Student: The target is a bacterial YCII-related domain-containing protein.

Target sequence: MTKYLISFPGSAMDISDEDIAAVGEAAHAVIREAKDAGVYVFGGGINEDVAPLMVAADGTVTNGTYPQTKEFDGGFCVLELPSREAAVQWAAKIAKACRCSQELREFGYDPES

Starting minibinder: MSAEELKKLAIELALPRVKSQVANAGSEEEVKAARREGRRTIREILAMKTKSEYLAMIEKLLQ

Here is the predicted structure of the unmutated complex.
Amino acid sequence: MTKYLISFPGSAMDISDEDIAAVGEAAHAVIREAKDAGVYVFGGGINEDVAPLMVAADGTVTNGTYPQTKEFDGGFCVLELPSREAAVQWAAKIAKACRCSQELREFGYDPES
Amino acid sequence: MSAEELKKLAIELALPRVKSQVANAGSEEEVKAARREGRRTIREILAMKTKSEYLAMIEKLLQ
Repeated sequence: MTKYLISFPGSAMDISDEDIAAVGEAAHAVIREAKDAGVYVFGGGINEDVAPLMVAADGTVTNGTYPQTKEFDGGFCVLELPSREAAVQWAAKIAKACRCSQELREFGYDPES
Repeated sequence: MSAEELKKLAIELALPRVKSQVANAGSEEEVKAARREGRRTIREILAMKTKSEYLAMIEKLLQ
């Protein structure tokens, strides 16, 4: 079993305002399916009303992100799955529900985390 | 009304407010803010489960 991060930037979800509720219901159905299958670890939408912060080692706080992660502001989940092929299949279900392509990343093995 | 019927009503009340604010927006920044606010409200409704929660949201949206 390996953990996978499935995510999308907020800008990728280009859907009409009328369709937001239907997309949300479809996303919840896939999450329920993953929970019922025992593969759901956690996930959620990034809170758009709370600006991200940079925190330095000395505790200094400034507003913002690394430029490379500015758009990590949509949603994500972590699933634990037996193979990369299974992860692709789950990512496709999520892409269909969210109506946008999903980024799929594999966590490294780390028994301490 | 059932919890499901109240949920649908809450969503139906939230959508016209988003559409009105978007239609009246004077900039791309105001459009983005209106959509963010509307989507946040829809997500809150989707996270609710009880009639009491839906009724409280409906009351808020009618103000």

All structures and outcomes here come from computed predictions rather than measurements.

Is predicted binding worse or better with Val18Asn and Val22His, in the binder's first helix?

Tutor: Neither; it is about unchanged. Two hydrophobic side chains become polar, but neither design can be placed reliably on the target, so there are no contacts to compare. The starting design remains the incumbent, the best so far.

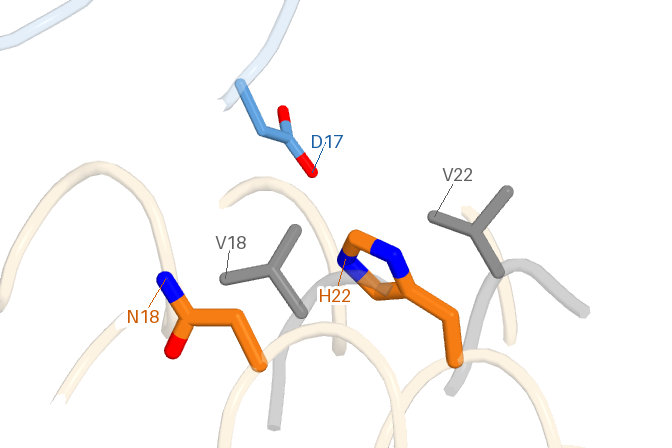
Val18Asn and Val22His with target Asp17, showing old side chains in gray, new ones in orange and the target's residues in blue. Throughout, dashed lines are the polar contacts of just the one model drawn; a bond that most other predictions lack is treated as absent in the text.

Student: Assume Arg36Asn is introduced in the binder's second helix. Is binding predicted to drop?

Tutor: Yes, it is predicted to drop, and Arg36 stays. A long, positive side chain becomes short and neutral, but with the binding geometry uncertain in both designs, no particular contact can be blamed.

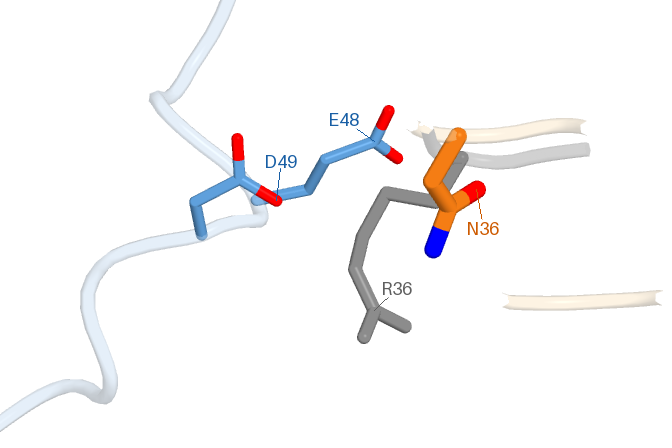
Arg36Asn with target Glu48 and Asp49.

Student: Are Asn24Arg in the first helix and Leu55Arg in the third expected to enhance or reduce affinity?

Tutor: They are expected to do neither. The mutant gains positive charge yet still finds no dependable position on the target, and it is set aside.

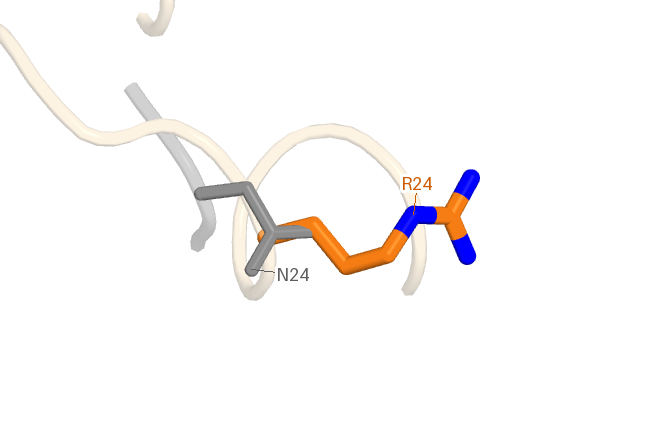
Asn24Arg, with no target residue near enough to draw.

Student: Does the Glu12Ala mutant, altered in the first helix, bind less or more avidly than the incumbent?

Tutor: About equally avidly, by prediction. Removing this negative charge leaves the binder's placement as uncertain as before, and Glu12 is retained.

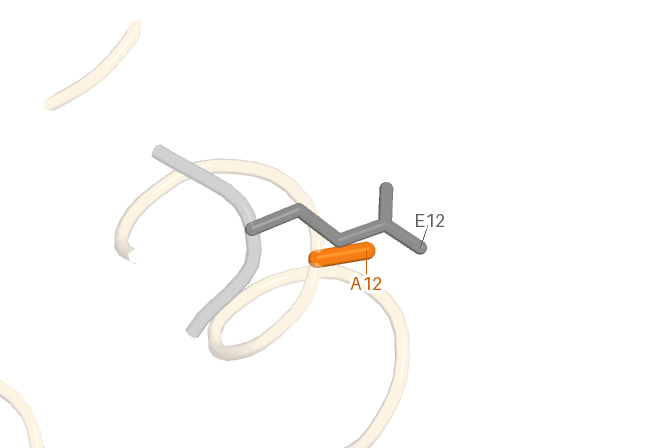
Glu12Ala, with no target residue in drawing range.

Student: Does Pro16Ala, also in the first helix, make binding tighter or looser?

Tutor: Tighter, as modelled, and this mutant becomes the incumbent. The binder now takes a definite position on the target, although Ala16 itself makes no consistent contact. Proline lacks the backbone NH needed for a helical hydrogen bond, whereas alanine favors helices. The gain probably comes from a more regular helix that helps position other residues.

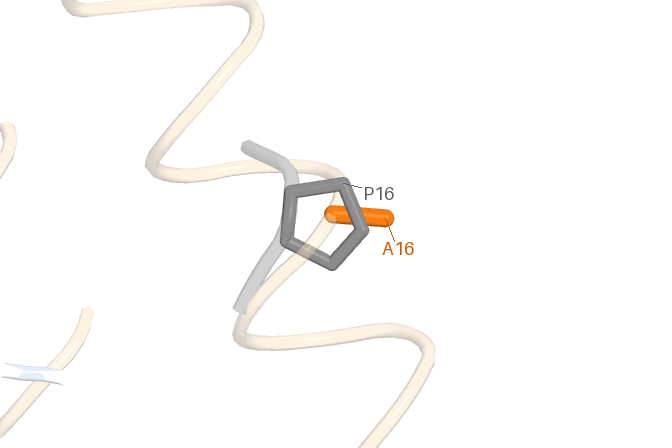
Pro16Ala, with no target residue close enough to show.

Student: With Ala16 in place, is binding worse or better with Ser20Glu in the first helix and Tyr54Phe in the third?

Tutor: Neither, according to the prediction. These positions have no lasting contact with the target before or after, which may be why the added charge and lost hydroxyl matter little. Both mutations are dropped.

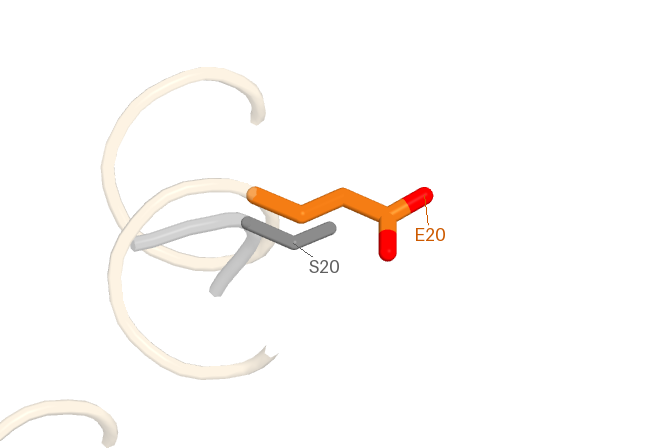
Ser20Glu, with no target residue near enough to draw.

Student: Suppose Ala23Ser goes into the first helix. Is binding predicted to fall?

Tutor: No, it is predicted to stay level. Alanine makes no steady contact with the target, and serine's hydroxyl finds no partner there either. The incumbent stands.

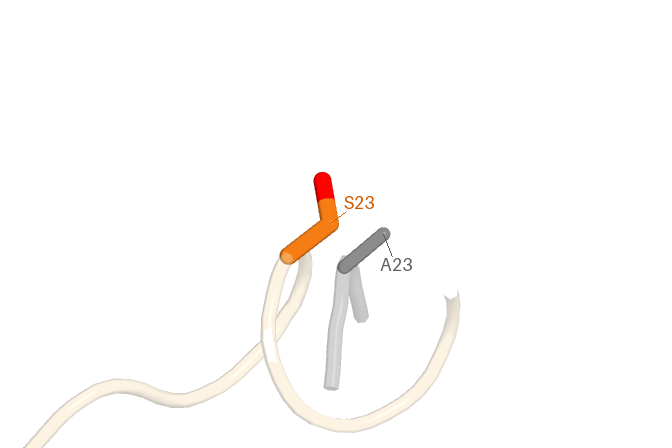
Ala23Ser, with no target residue in drawing range.

Student: Is Ile42Leu, in the second helix, expected to be affinity-enhancing or affinity-reducing?

Tutor: It is expected to be reducing. Binder Ile42 rests against target Ile20 and Ala21, a hydrophobic patch on a helix, while leucine here meets only Ile20. The two side chains are the same size but branch differently, so isoleucine's shape may suit the patch better. Ile42 stays.

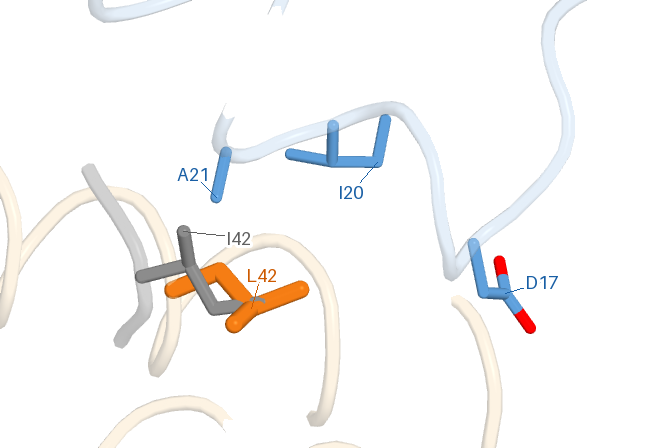
Ile42Leu with target Asp17, Ile20 and Ala21.

Student: Does a mutant with Glu28Pro in the second helix and Leu55Glu in the third bind less or more avidly?

Tutor: Its computed binding is about equally avid, so it is not adopted. Neither position engages the target in either form. Elsewhere, binder Glu4 comes close to target Glu25, a pairing of like charges that brings no evident net penalty.

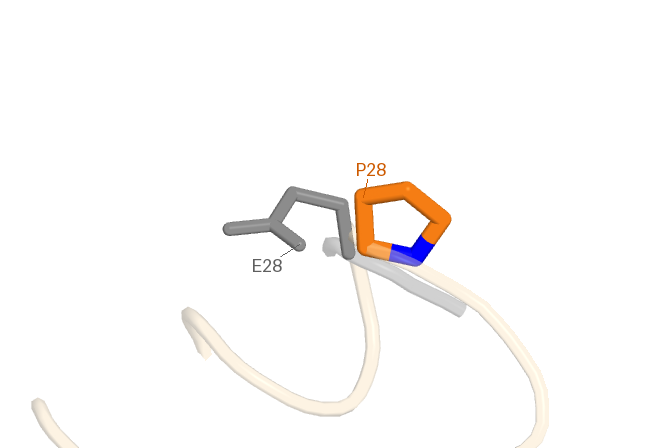
Glu28Pro, with no target residue close enough to show.

Student: Do Gly38His and Arg39Phe, both in the second helix, give tighter or looser binding than the incumbent?

Tutor: Tighter binding is predicted, and both are carried forward. Gly38 has no stable contact, whereas His38 lies against target Asp17 and hydrogen-bonds to its backbone. Binder Val18 now touches Asp17 too.

Phe39 keeps Arg39's packing against target Ile20, but gives up its hydrogen bond to the backbone of target Ile15 and its packing and salt bridge with Asp17. Binder Arg43 also loses a salt bridge to target Glu48. The new hold on Asp17 may outweigh those losses, though this mutant alone cannot separate the two mutations.

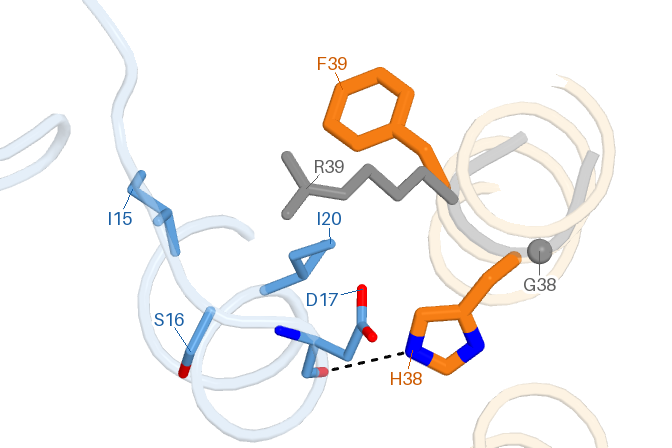
Gly38His and Arg39Phe with target Ile15, Ser16, Asp17 and Ile20.

Student: On this new incumbent, is binding worse or better with Ala23Ser?

Tutor: Neither; predicted binding is essentially unchanged. This first-helix position still has no regular partner on the target with either side chain, and the mutation is not kept.

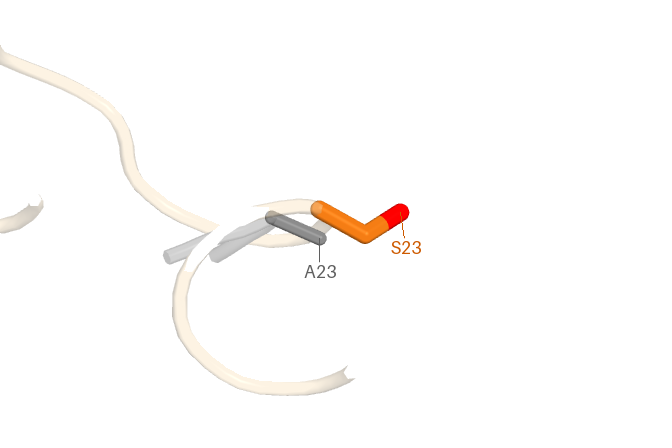
Ala23Ser, again with no target residue near enough to draw.

Student: Assume Leu46Ala is made in the second helix. Is binding predicted to drop?

Tutor: Yes, it is predicted to drop sharply. Binder Leu46 sits against target Gly24 and Glu25, while alanine only grazes target His28. Glycine has no side chain, so it likely leaves a hollow in the target helix that leucine fills and alanine cannot. Leu46 is retained.

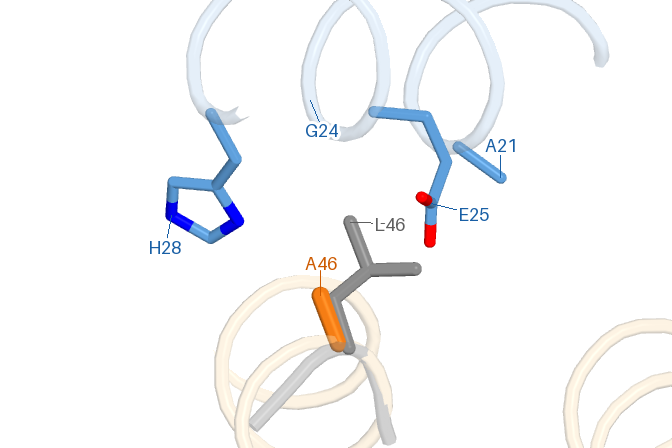
Leu46Ala with target Ala21, Gly24, Glu25 and His28.

Student: Are His38Tyr in the second helix and Met57Arg in the third expected to enhance or reduce affinity?

Tutor: Neither is expected, so the incumbent holds. Tyr38 preserves the packing and backbone hydrogen bond with target Asp17 and also reaches target Ile20, but binder Val18 and Arg35 stop packing against Asp17. Position 57 stays out of the interface. Either ring seems serviceable at 38, with tyrosine's gains and losses perhaps cancelling.

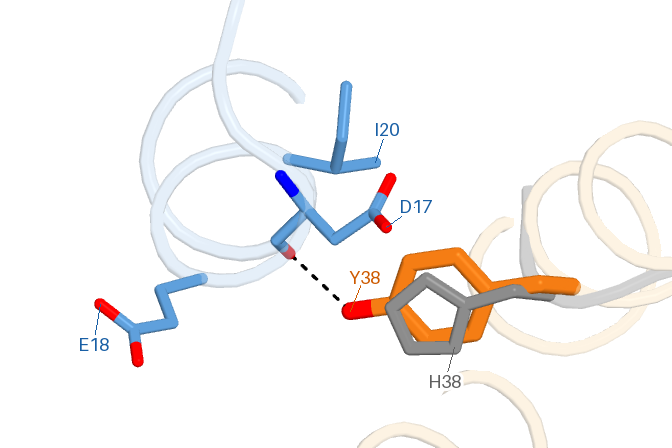
His38Tyr with target Asp17, Glu18 and Ile20.

Student: With Leu15Tyr and Lys19Arg in the first helix, does the binder hold on more tightly or more loosely?

Tutor: More loosely, in the prediction, and neither is kept. Tyr15 touches target Asp17 and Glu18, as Leu15 does. Lys19, however, lies against target Glu18 and forms a salt bridge with it, while Arg19 makes no lasting contact despite having the same charge. That loss is a plausible cause, but the bulkier tyrosine could also contribute.

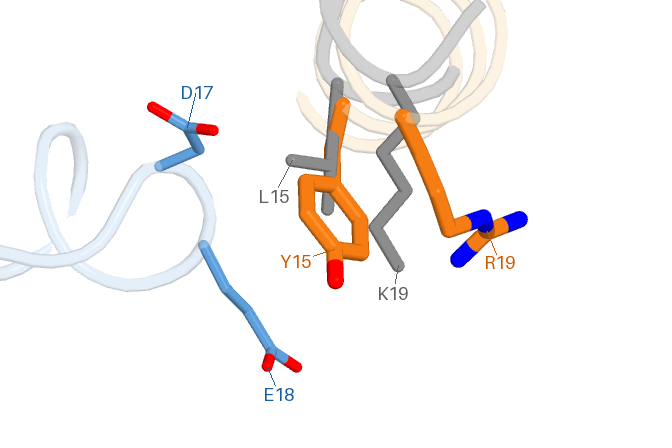
Leu15Tyr and Lys19Arg with target Asp17 and Glu18.

Student: Is binding worse or better with Leu46Glu, in the second helix?

Tutor: It is predicted to be far worse. Leucine's fit against target Gly24 and Glu25 is gone, and the binder no longer has a reliable position at all. A carboxylate is probably costly to bury there, especially beside the negative Glu25. Together with the alanine mutant, this suggests a need for both bulk and hydrophobicity. Leu46 stays.

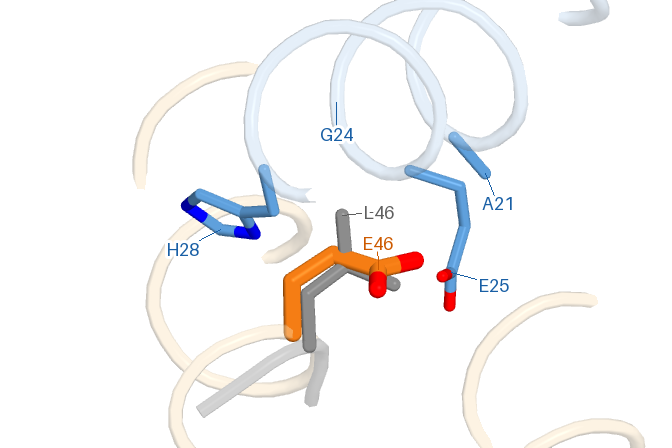
Leu46Glu with target Ala21, Gly24, Glu25 and His28.

Student: Suppose Ala23Ser is combined with Phe39Arg, which restores the original second-helix residue. Is binding predicted to fall?

Tutor: No, it is predicted to rise, and this double mutant becomes the incumbent. Arg39 packs against target Ile20 as phenylalanine does, and adds a salt bridge to Glu48 in a target loop. Binder Arg43 regains its own bridge to Glu48.

Ser23 makes no consistent contact and changes little on its own in the same background, so Arg39 probably supplies the gain. Its hydrocarbon stem and charged tip seem to suit a site between hydrophobic and acidic residues.

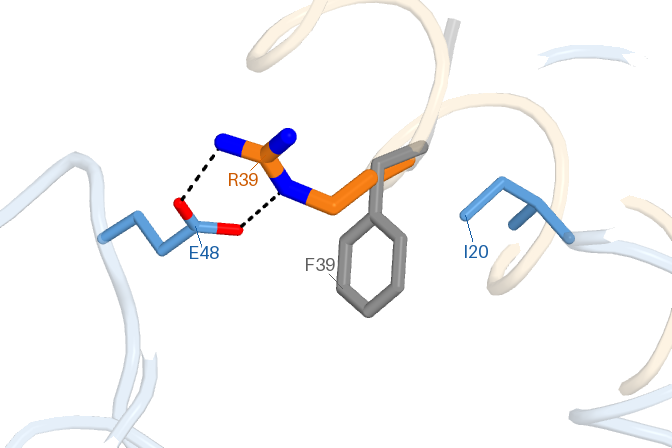
Phe39Arg with target Ile20 and Glu48.

Student: Is the second-helix pair Arg39Asn and Ile42Leu expected to be affinity-enhancing or affinity-reducing?

Tutor: It is expected to be strongly reducing, and is discarded. Asn39 hydrogen-bonds to target Glu48 but loses the salt bridge and the contact with target Ile20. Binder Arg35 also stops packing against target Asp17. Leu42 touches both Ile20 and Ala21 on the target this time, yet it weakens predicted binding alone in an earlier design, so the blame cannot go wholly to Asn39.

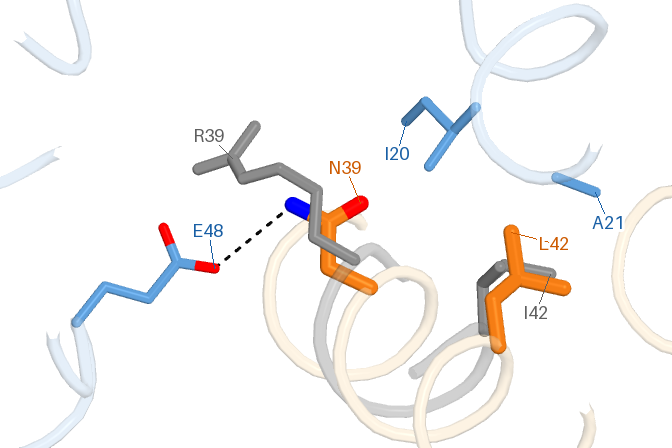
Arg39Asn and Ile42Leu with target Ile20, Ala21 and Glu48.

Student: Does Arg36Asn, made on the present incumbent, give less or more avid binding?

Tutor: Less avid, as modelled. From the second helix, Arg36 lies along target Glu48 and forms a salt bridge with target Asp49, whereas asparagine merely brushes Glu48. This acidic loop appears to reward both length and positive charge, and Arg36 remains.

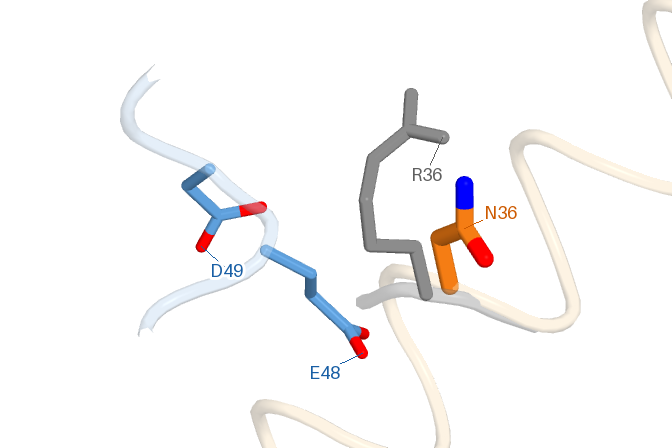
Arg36Asn with the target's Glu48 and Asp49.

Student: Does the first-helix mutant Val18Leu bind more tightly or more loosely than the incumbent?

Tutor: More loosely, by prediction. Leucine still touches target Asp17, as valine does, but binder His38 loses both its packing and its backbone hydrogen bond with that residue. The larger side chain may crowd the histidine out of place. Val18 is kept.

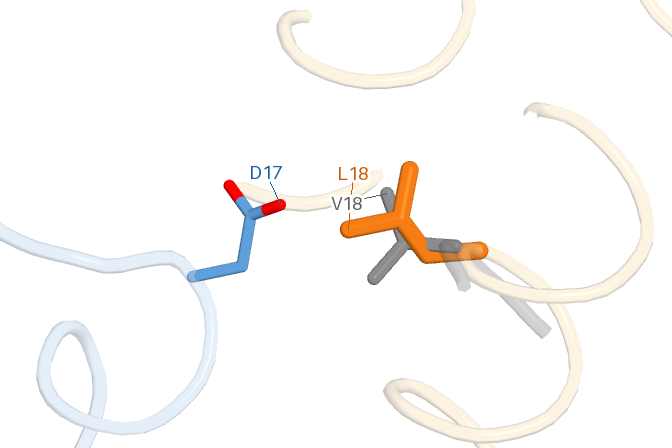
Val18Leu with target Asp17.

Student: Which design is best overall?

Tutor: The one carrying Pro16Ala, Ala23Ser and Gly38His, with position 39 back to arginine. It is predicted to bind far better than the starting design, and its interface is modelled with confidence.

Its sequence: MSAEELKKLAIELALARVKSQVSNAGSEEEVKAARREHRRTIREILAMKTKSEYLAMIEKLLQ

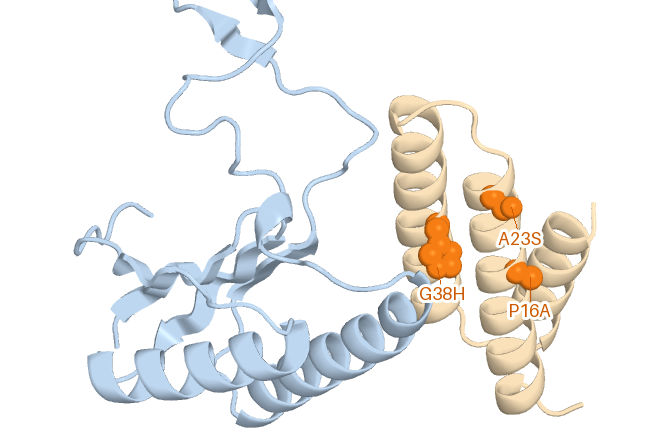
The whole final complex, with the target in pale blue, the binder in pale orange and side chains that differ from the start as orange spheres.

Student: What does this target want from a binder?

Tutor: The predictions favor a hydrophobic center bordered by positive charge. Binder Ile42 covers target Ile20 and Ala21, binder Ile11 also meets Ala21, and binder Leu46 fits against target Gly24 and Glu25. At target Asp17, they favor a ring at binder position 38 that can hydrogen-bond to the backbone, histidine or apparently tyrosine, with the binder's Leu15 and compact Val18 alongside.

Around that center, long basic side chains meet the target's acids. Binder Arg39 and Arg43 pair with Glu48, and Arg36 and Arg40 with Asp49. Binder Arg35, Lys19 and Lys7 pair with target Asp17, Glu18 and Glu25 respectively, though several of these bridges are untested by mutation.

The predictions argue most strongly against a small or acidic residue at binder position 46, and against Asn39 combined with Leu42. They also disfavor proline at 16, leucine at 18 or 42, asparagine at 36, and Tyr15 paired with Arg19. Even conservative swaps at this interface can cost predicted affinity, so side-chain shape deserves as much care as charge.